Mutating a minibinder against the phosphohistidine phosphatase SixA

The target is SixA from an unclassified Colwellia, an enzyme of a family that removes phosphate from histidine. The sequence used may be only one domain of the protein.

Target sequence: MRIFVMRHGQAQAMAPSDKGRELTAVGQGEAEIMAKKLVHQKEHFDAIFVSPYVRAQQTAKIVKNILATTTTLTTLEFITPEDSAQQMHNYIDVTFIDNAQANVLIVSHMPLVCYLVEEFTCGQHAPLFETASIAVIDYDISTAKGRLVSHTTPNSL

Starting binder, 80 residues: MTEEEWKELFAPVMTSNDDEIREMLKNMGFPPEYAEQIITIKKRAIKLYDRLMKRLGLEGKLTEEERIEMLAELAVLILQ

In silico complex, binder last:
Amino acid sequence: MRIFVMRHGQAQAMAPSDKGRELTAVGQGEAEIMAKKLVHQKEHFDAIFVSPYVRAQQTAKIVKNILATTTTLTTLEFITPEDSAQQMHNYIDVTFIDNAQANVLIVSHMPLVCYLVEEFTCGQHAPLFETASIAVIDYDISTAKGRLVSHTTPNSL
Amino acid sequence: MTEEEWKELFAPVMTSNDDEIREMLKNMGFPPEYAEQIITIKKRAIKLYDRLMKRLGLEGKLTEEERIEMLAELAVLILQ
């Protein structure tokens, strides 16, 4: 299966709450750039998982709309900045045990996205993420082992 | 605020306790909830820093000044 780990776009630095911080105009543009790259690559997702935080929800909605997909956004309460990468790894293994060829998008936050790549690559990689960056992992659910295929930013080709 | 101005804010934050951070941001005219957000981002940055240093085999190999600068950079990255 392929796992796409995406950090939300740039968000406002100051808001009444962290959970409620919204994307900036720059962050919206970043999400659009990355979604257009996914369209050019002809990517399709069988599932899209997203943090309940406003900036992640807004990012995932932009991606879904540009992909023009009917795939629903599934909010997971355990992919917030403080949550465990191991919990998400366990969730993926259980949920896709019978669909080992699925493509999945996970929209989450730093530092968790760094830890997710580390978790899915058996500790081989722990890249820092710029806003809206996407890491792609070729993950073998039968061995619980993955390989980092790419890590792209809005400013990269 | 610019990325550099945020780094300048986060540098003294990294050497302050939670009450000192609250007083600092209050004196700058920020609402109390912003101090709690800054404290949260500091904790995320420290946890990430410690994990990265362990992973790279660099634990205890940076100067305090280098450590504070990296923590401030990680905090700015996380803030975005």

The site on the target combines a loop carrying A11, A13, M14 and P16, the charged residues R7, D18, R21, E82 and E118, and a largely nonpolar stretch around P111, Y115 and L128. The binder meets it mainly with its third and fourth helices. All structures and binding outcomes here come from computer prediction, not from measurement. Each mutant is built on the current lead, the best design so far, and compared with it.

The first mutation is L79F, in helix 4. The leucine rests against target A13, and its backbone hydrogen-bonds to target R21. If the binder is given L79F, it will likely bind the target worse. Phenylalanine keeps the same contacts, so they do not explain the drop, though the rigid ring may be awkward to fit here.

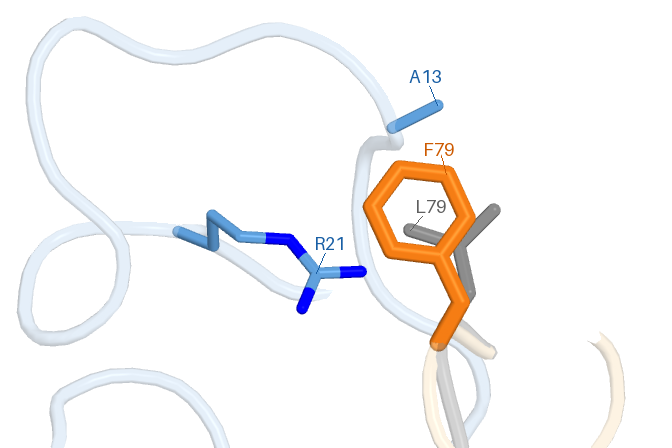
L79F near target A13 and R21, with the old side chain gray, the new one orange and target residues blue. These views use one predicted model apiece and draw its polar contacts as dashes; the text counts only contacts that most of the models share.

Q80L changes the binder's C-terminal residue, which forms a backbone-to-backbone hydrogen bond with target A11. Predicted binding by the Q80L mutant trails that of the current lead by a wide margin. The backbone bond survives, leaving the cause unclear. One possibility is that leucine is poorly suited to polar surroundings that include target R7 and R21.

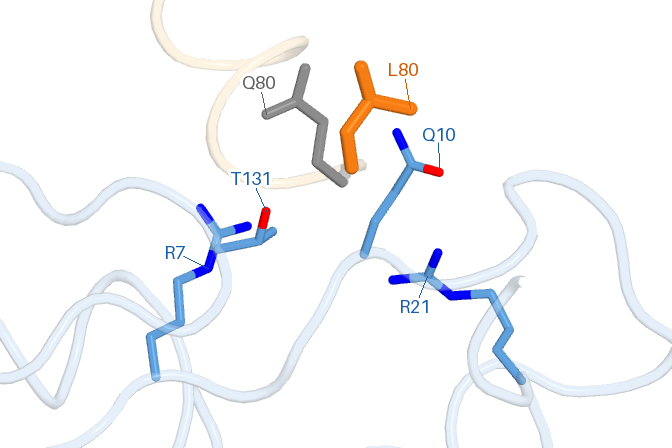
Q80L with target R7, Q10, R21 and T131.

L77M alters a helix 4 leucine that packs against target L128 and hydrogen-bonds through its backbone to target R7. The prediction for the binder is that L77M makes it bind far worse. Methionine keeps these interactions and also reaches target M110, so an added contact is no guarantee of a gain. Leucine's particular shape may matter more than nonpolar character alone.

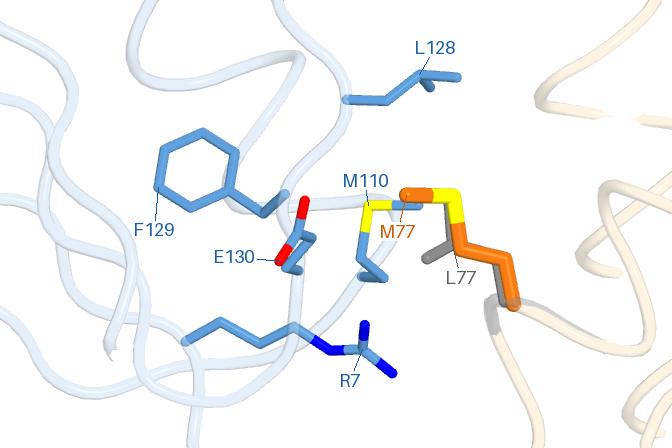
L77M with target R7, M110, L128, F129 and E130.

The next mutant combines R44Y, L74R and L77E. Binder R44, in helix 3, forms salt bridges with target D18 and E82 and lies against P81, while L74 and L77 both touch target L128. Modelled engagement of the target by this mutant wanes sharply. No reliable bound arrangement emerges, so there are no new contacts to read. Putting charges against a leucine is a plausible cause, but the mutations cannot be judged separately.

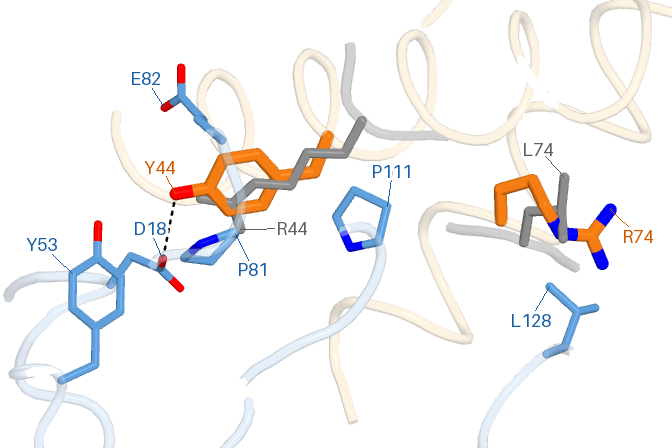
R44Y and L74R with target D18, P81, E82, P111 and L128.

W6L, R51S and L77I come next. Binder W6, in helix 1, covers target A13 and M14. R51, in helix 3, lies on target Y115 and pairs with E118, and L77 meets target L128 and R7. If the binder is given these mutations, it will likely bind far worse. Its placement on the target is again uncertain. Shorter side chains at 6 and 51 may give up useful surface, though the change at 77 could equally be responsible.

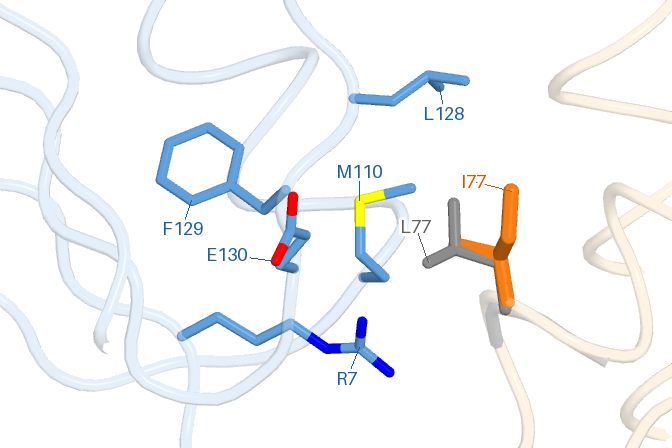
L77I with target R7, M110, L128, F129 and E130.

Another mutant carries L48P, L77I and L79Q. Binder L48, in helix 3, sits against target P111 and Y115, while L77 touches target L128 and L79 touches A13. Computed binding by this mutant falls far behind that of the current lead. P48 reaches only P111, and I77 keeps its backbone bond but loses L128. Q79 retains the leucine's contacts. Proline tends to disrupt helices, and isoleucine branches close to the backbone, so either could spoil the packing.

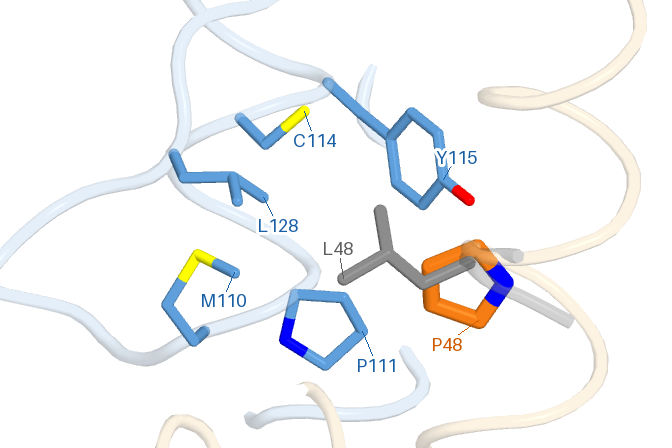
L48P with target M110, P111, C114, Y115 and L128.

R51H replaces the arginine that lies on target Y115 and forms a salt bridge with E118. The forecast for the binder is that R51H makes it bind far better, and this mutant becomes the current lead. Histidine still packs against Y115 and now hydrogen-bonds to E118. Its compact ring probably satisfies both partners with less flexibility to lose than arginine, and binder R55 already offers E118 a positive charge.

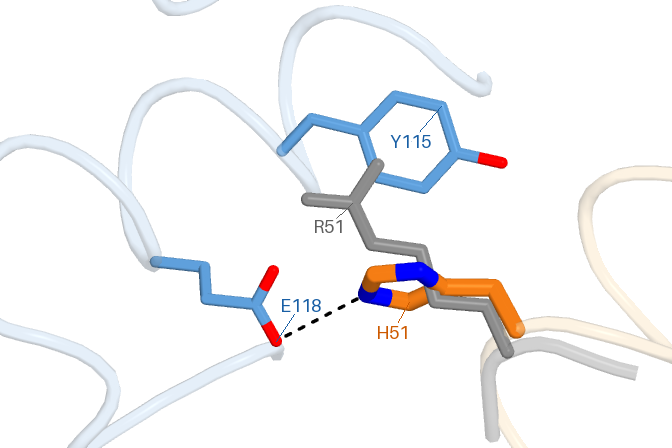
R51H with target Y115 and E118.

I68V shortens a helix 4 residue that has no lasting contact with the target. Predicted engagement by the I68V mutant is essentially unchanged. Valine makes no contact either, and the binder seems to tolerate losing a methyl group here.

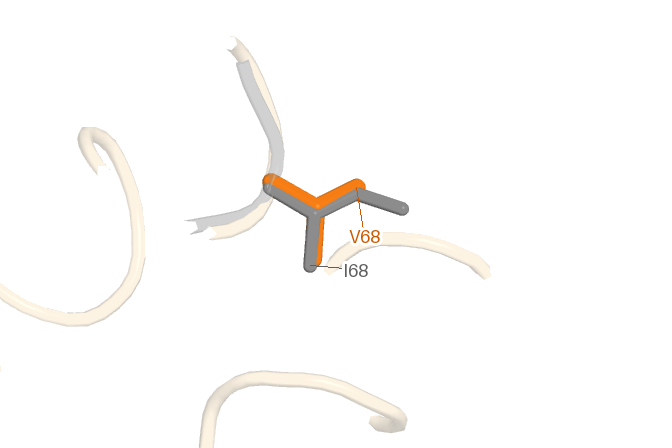
I68V, with no target residue close enough to draw.

N17S falls in a binder loop, where the asparagine does not consistently touch the target. If the binder is given N17S, it will likely bind no differently. Serine also stays clear of the target, as might be expected of a small polar substitution outside the interface.

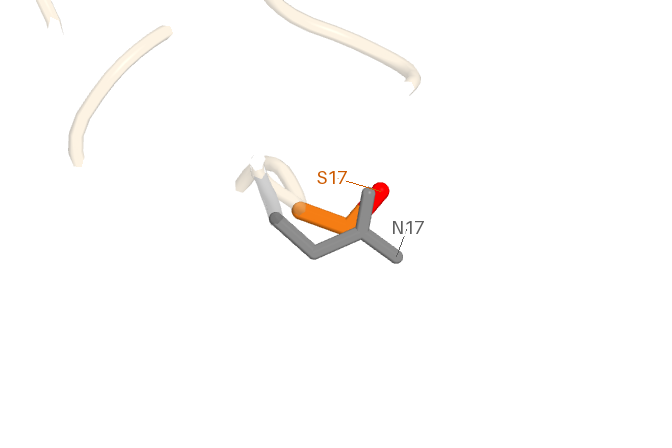
N17S, with no target residue in range.

Y34E changes a helix 3 tyrosine that lies across target M14 and A15. Modelled binding by the Y34E mutant trails that of the current lead. Glutamate keeps M14 but loses A15, and binder Q37 now touches M14. In this design, a charged side chain may cover the nonpolar loop less well than the ring does.

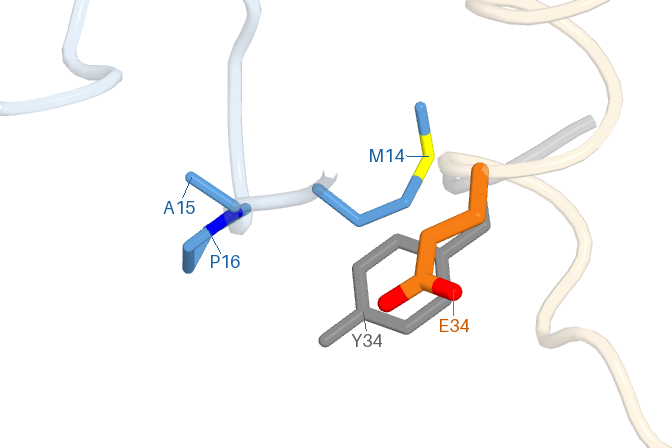
Y34E with target M14, A15 and P16.

E33N, K43R and R44Q all lie in helix 3. Binder E33 rests on target P16, and K43 has no regular partner on the target. R44 pairs with target D18 and E82 and touches P81 and P111, but also sits near the like charge of the target's own R55. Together, the mutations are expected to make the binder bind better, and the mutant becomes the current lead.

N33 hydrogen-bonds to the backbone of P16, R43 takes over the salt bridge to E82, and Q44 packs against E82 and P111. Binder Q37 loses its hydrogen bond to the target A15 backbone, and L48 loses P111. Moving the charge from 44 to 43 may keep the attraction to E82 while easing repulsion from target R55, but no single mutation can be credited.

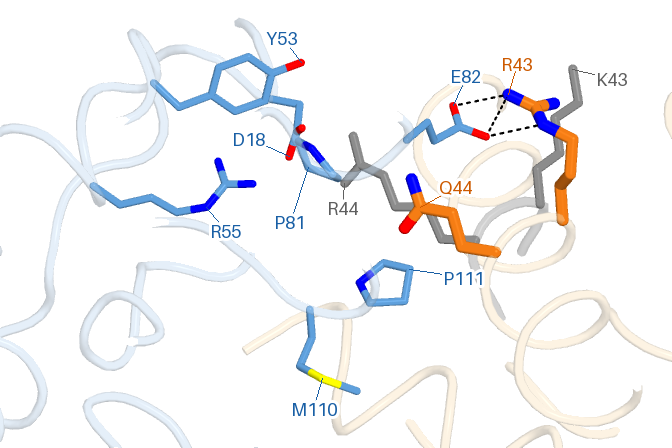
R44Q and K43R with target D18, R55, P81, E82 and P111.

N17S is tried on this lead, where the loop asparagine still has no stable target contact. Computed engagement by the mutant holds at about the same level. Binder Y34 picks up packing against target A13, but the serine itself remains out of contact.

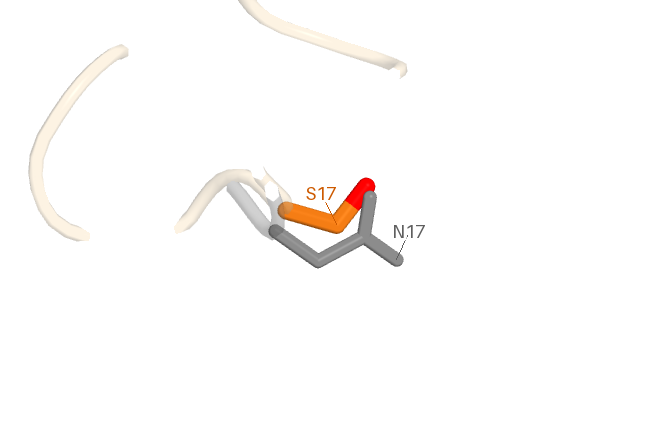
N17S, with no target residue near enough to show.

The next mutant joins I21V, Y34E and L74Y. Binder I21, in helix 2, makes no persistent target contact. Y34 now hydrogen-bonds to the target A13 backbone and packs on M14, and L74 touches target L128. If the binder is given these mutations, it will likely bind about as well as before.

V21 stays out of contact, E34 keeps only M14, and Y74 keeps L128. Binder F30 leaves target M14 as Q37 reaches it, and L48 regains P111. The earlier cost of Y34E does not show, so it apparently depends on the rest of the binder, whether the newer lead or the accompanying mutations.

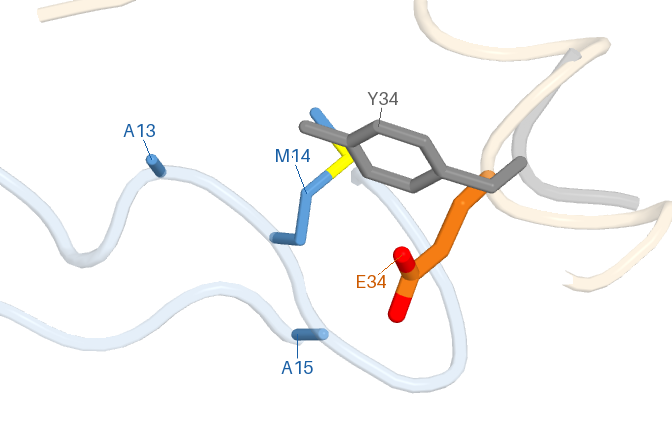
Y34E with target A13, M14 and A15.

L74Y alone replaces the helix 4 leucine beside target L128. Predicted binding by the L74Y mutant resembles that of the current lead. Tyrosine keeps L128, while binder L48 gains target P111 and I78 gains M110. The position seems to have room for a ring, but the extra packing brings no clear benefit.

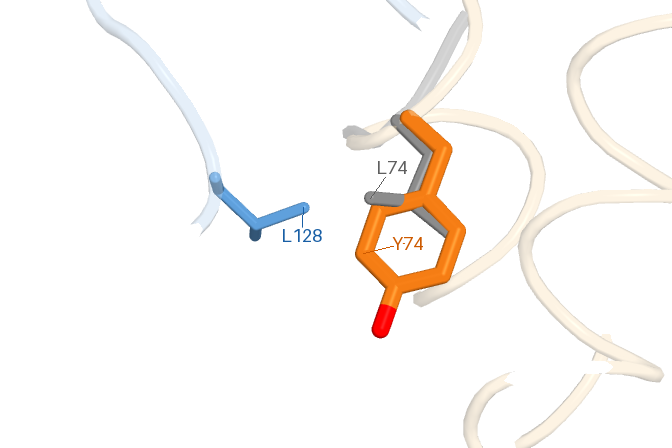
L74Y with target L128.

I21V alone trims the helix 2 isoleucine, which has no regular contact with the target. The expectation for the binder is that I21V makes no real difference to binding. Valine also lacks a target partner and is probably similar enough to preserve the fold.

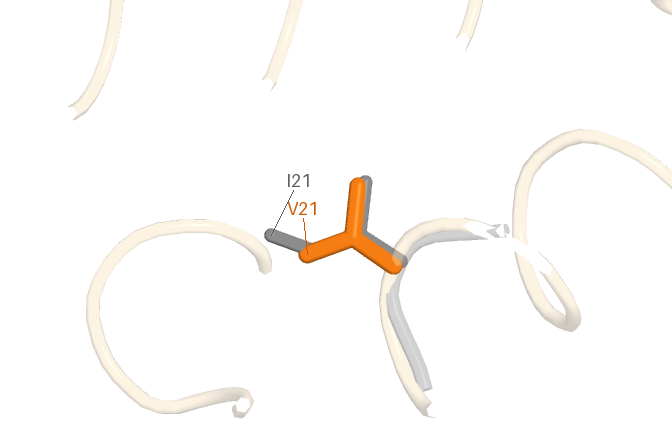
I21V, with no target residue close enough to draw.

L79Q replaces the leucine that touches target A13 and bonds through its backbone to R21. Modelled engagement by the L79Q mutant remains about the same. Glutamine loses A13 but keeps the backbone bond, and binder Q37 regains its hydrogen bond to the target A15 backbone. Packing against A13 thus appears dispensable here, and a flexible side chain may fit more easily than phenylalanine.

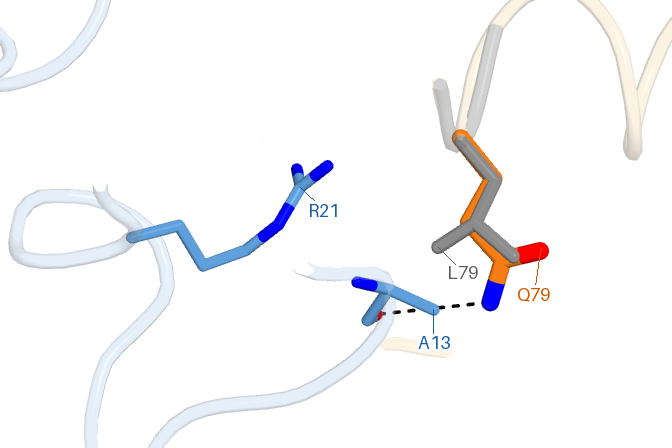
L79Q with target A13 and R21.

The best design overall carries E33N, K43R, R44Q and R51H. It is predicted to bind far better than the starting binder, and its interface is modelled with confidence.

Final binder: MTEEEWKELFAPVMTSNDDEIREMLKNMGFPPNYAEQIITIKRQAIKLYDHLMKRLGLEGKLTEEERIEMLAELAVLILQ

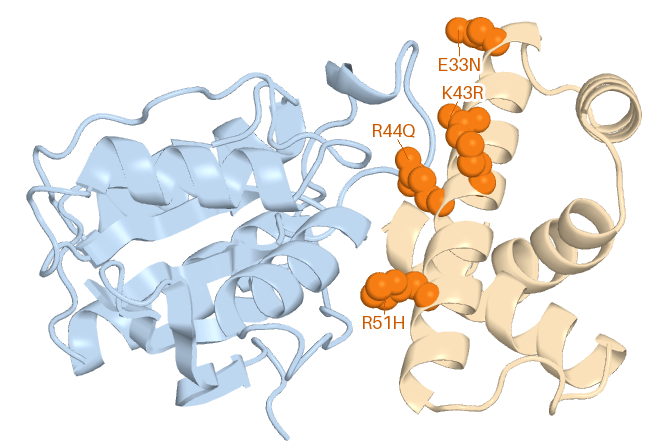
The final complex, with the target pale blue, the binder pale orange and side chains that differ from the start as orange spheres.

The predictions favor histidine at binder position 51, against target Y115 and E118, with R55 supplying the salt bridge to E118. As a group, they also favor asparagine at 33 for the target P16 backbone, arginine at 43 for E82 and neutral glutamine at 44. Leucine is preferred at 77, against target L128, and glutamine at 80, within a C-terminal stretch whose backbone bonds to target R7, A11 and R21. Binder W6, F30 and Y34 cover target M14, and L48 packs on Y115, although of these only Y34 is tested alone.

The predictions tolerate tyrosine at 74, glutamine at 79 and conservative changes at 17, 21 and 68. They disfavor methionine at 77, phenylalanine at 79, leucine at 80 and, depending on context, glutamate at 34. Proline at 48 and charges facing target L128 also look best avoided, though that evidence comes only from combined mutations.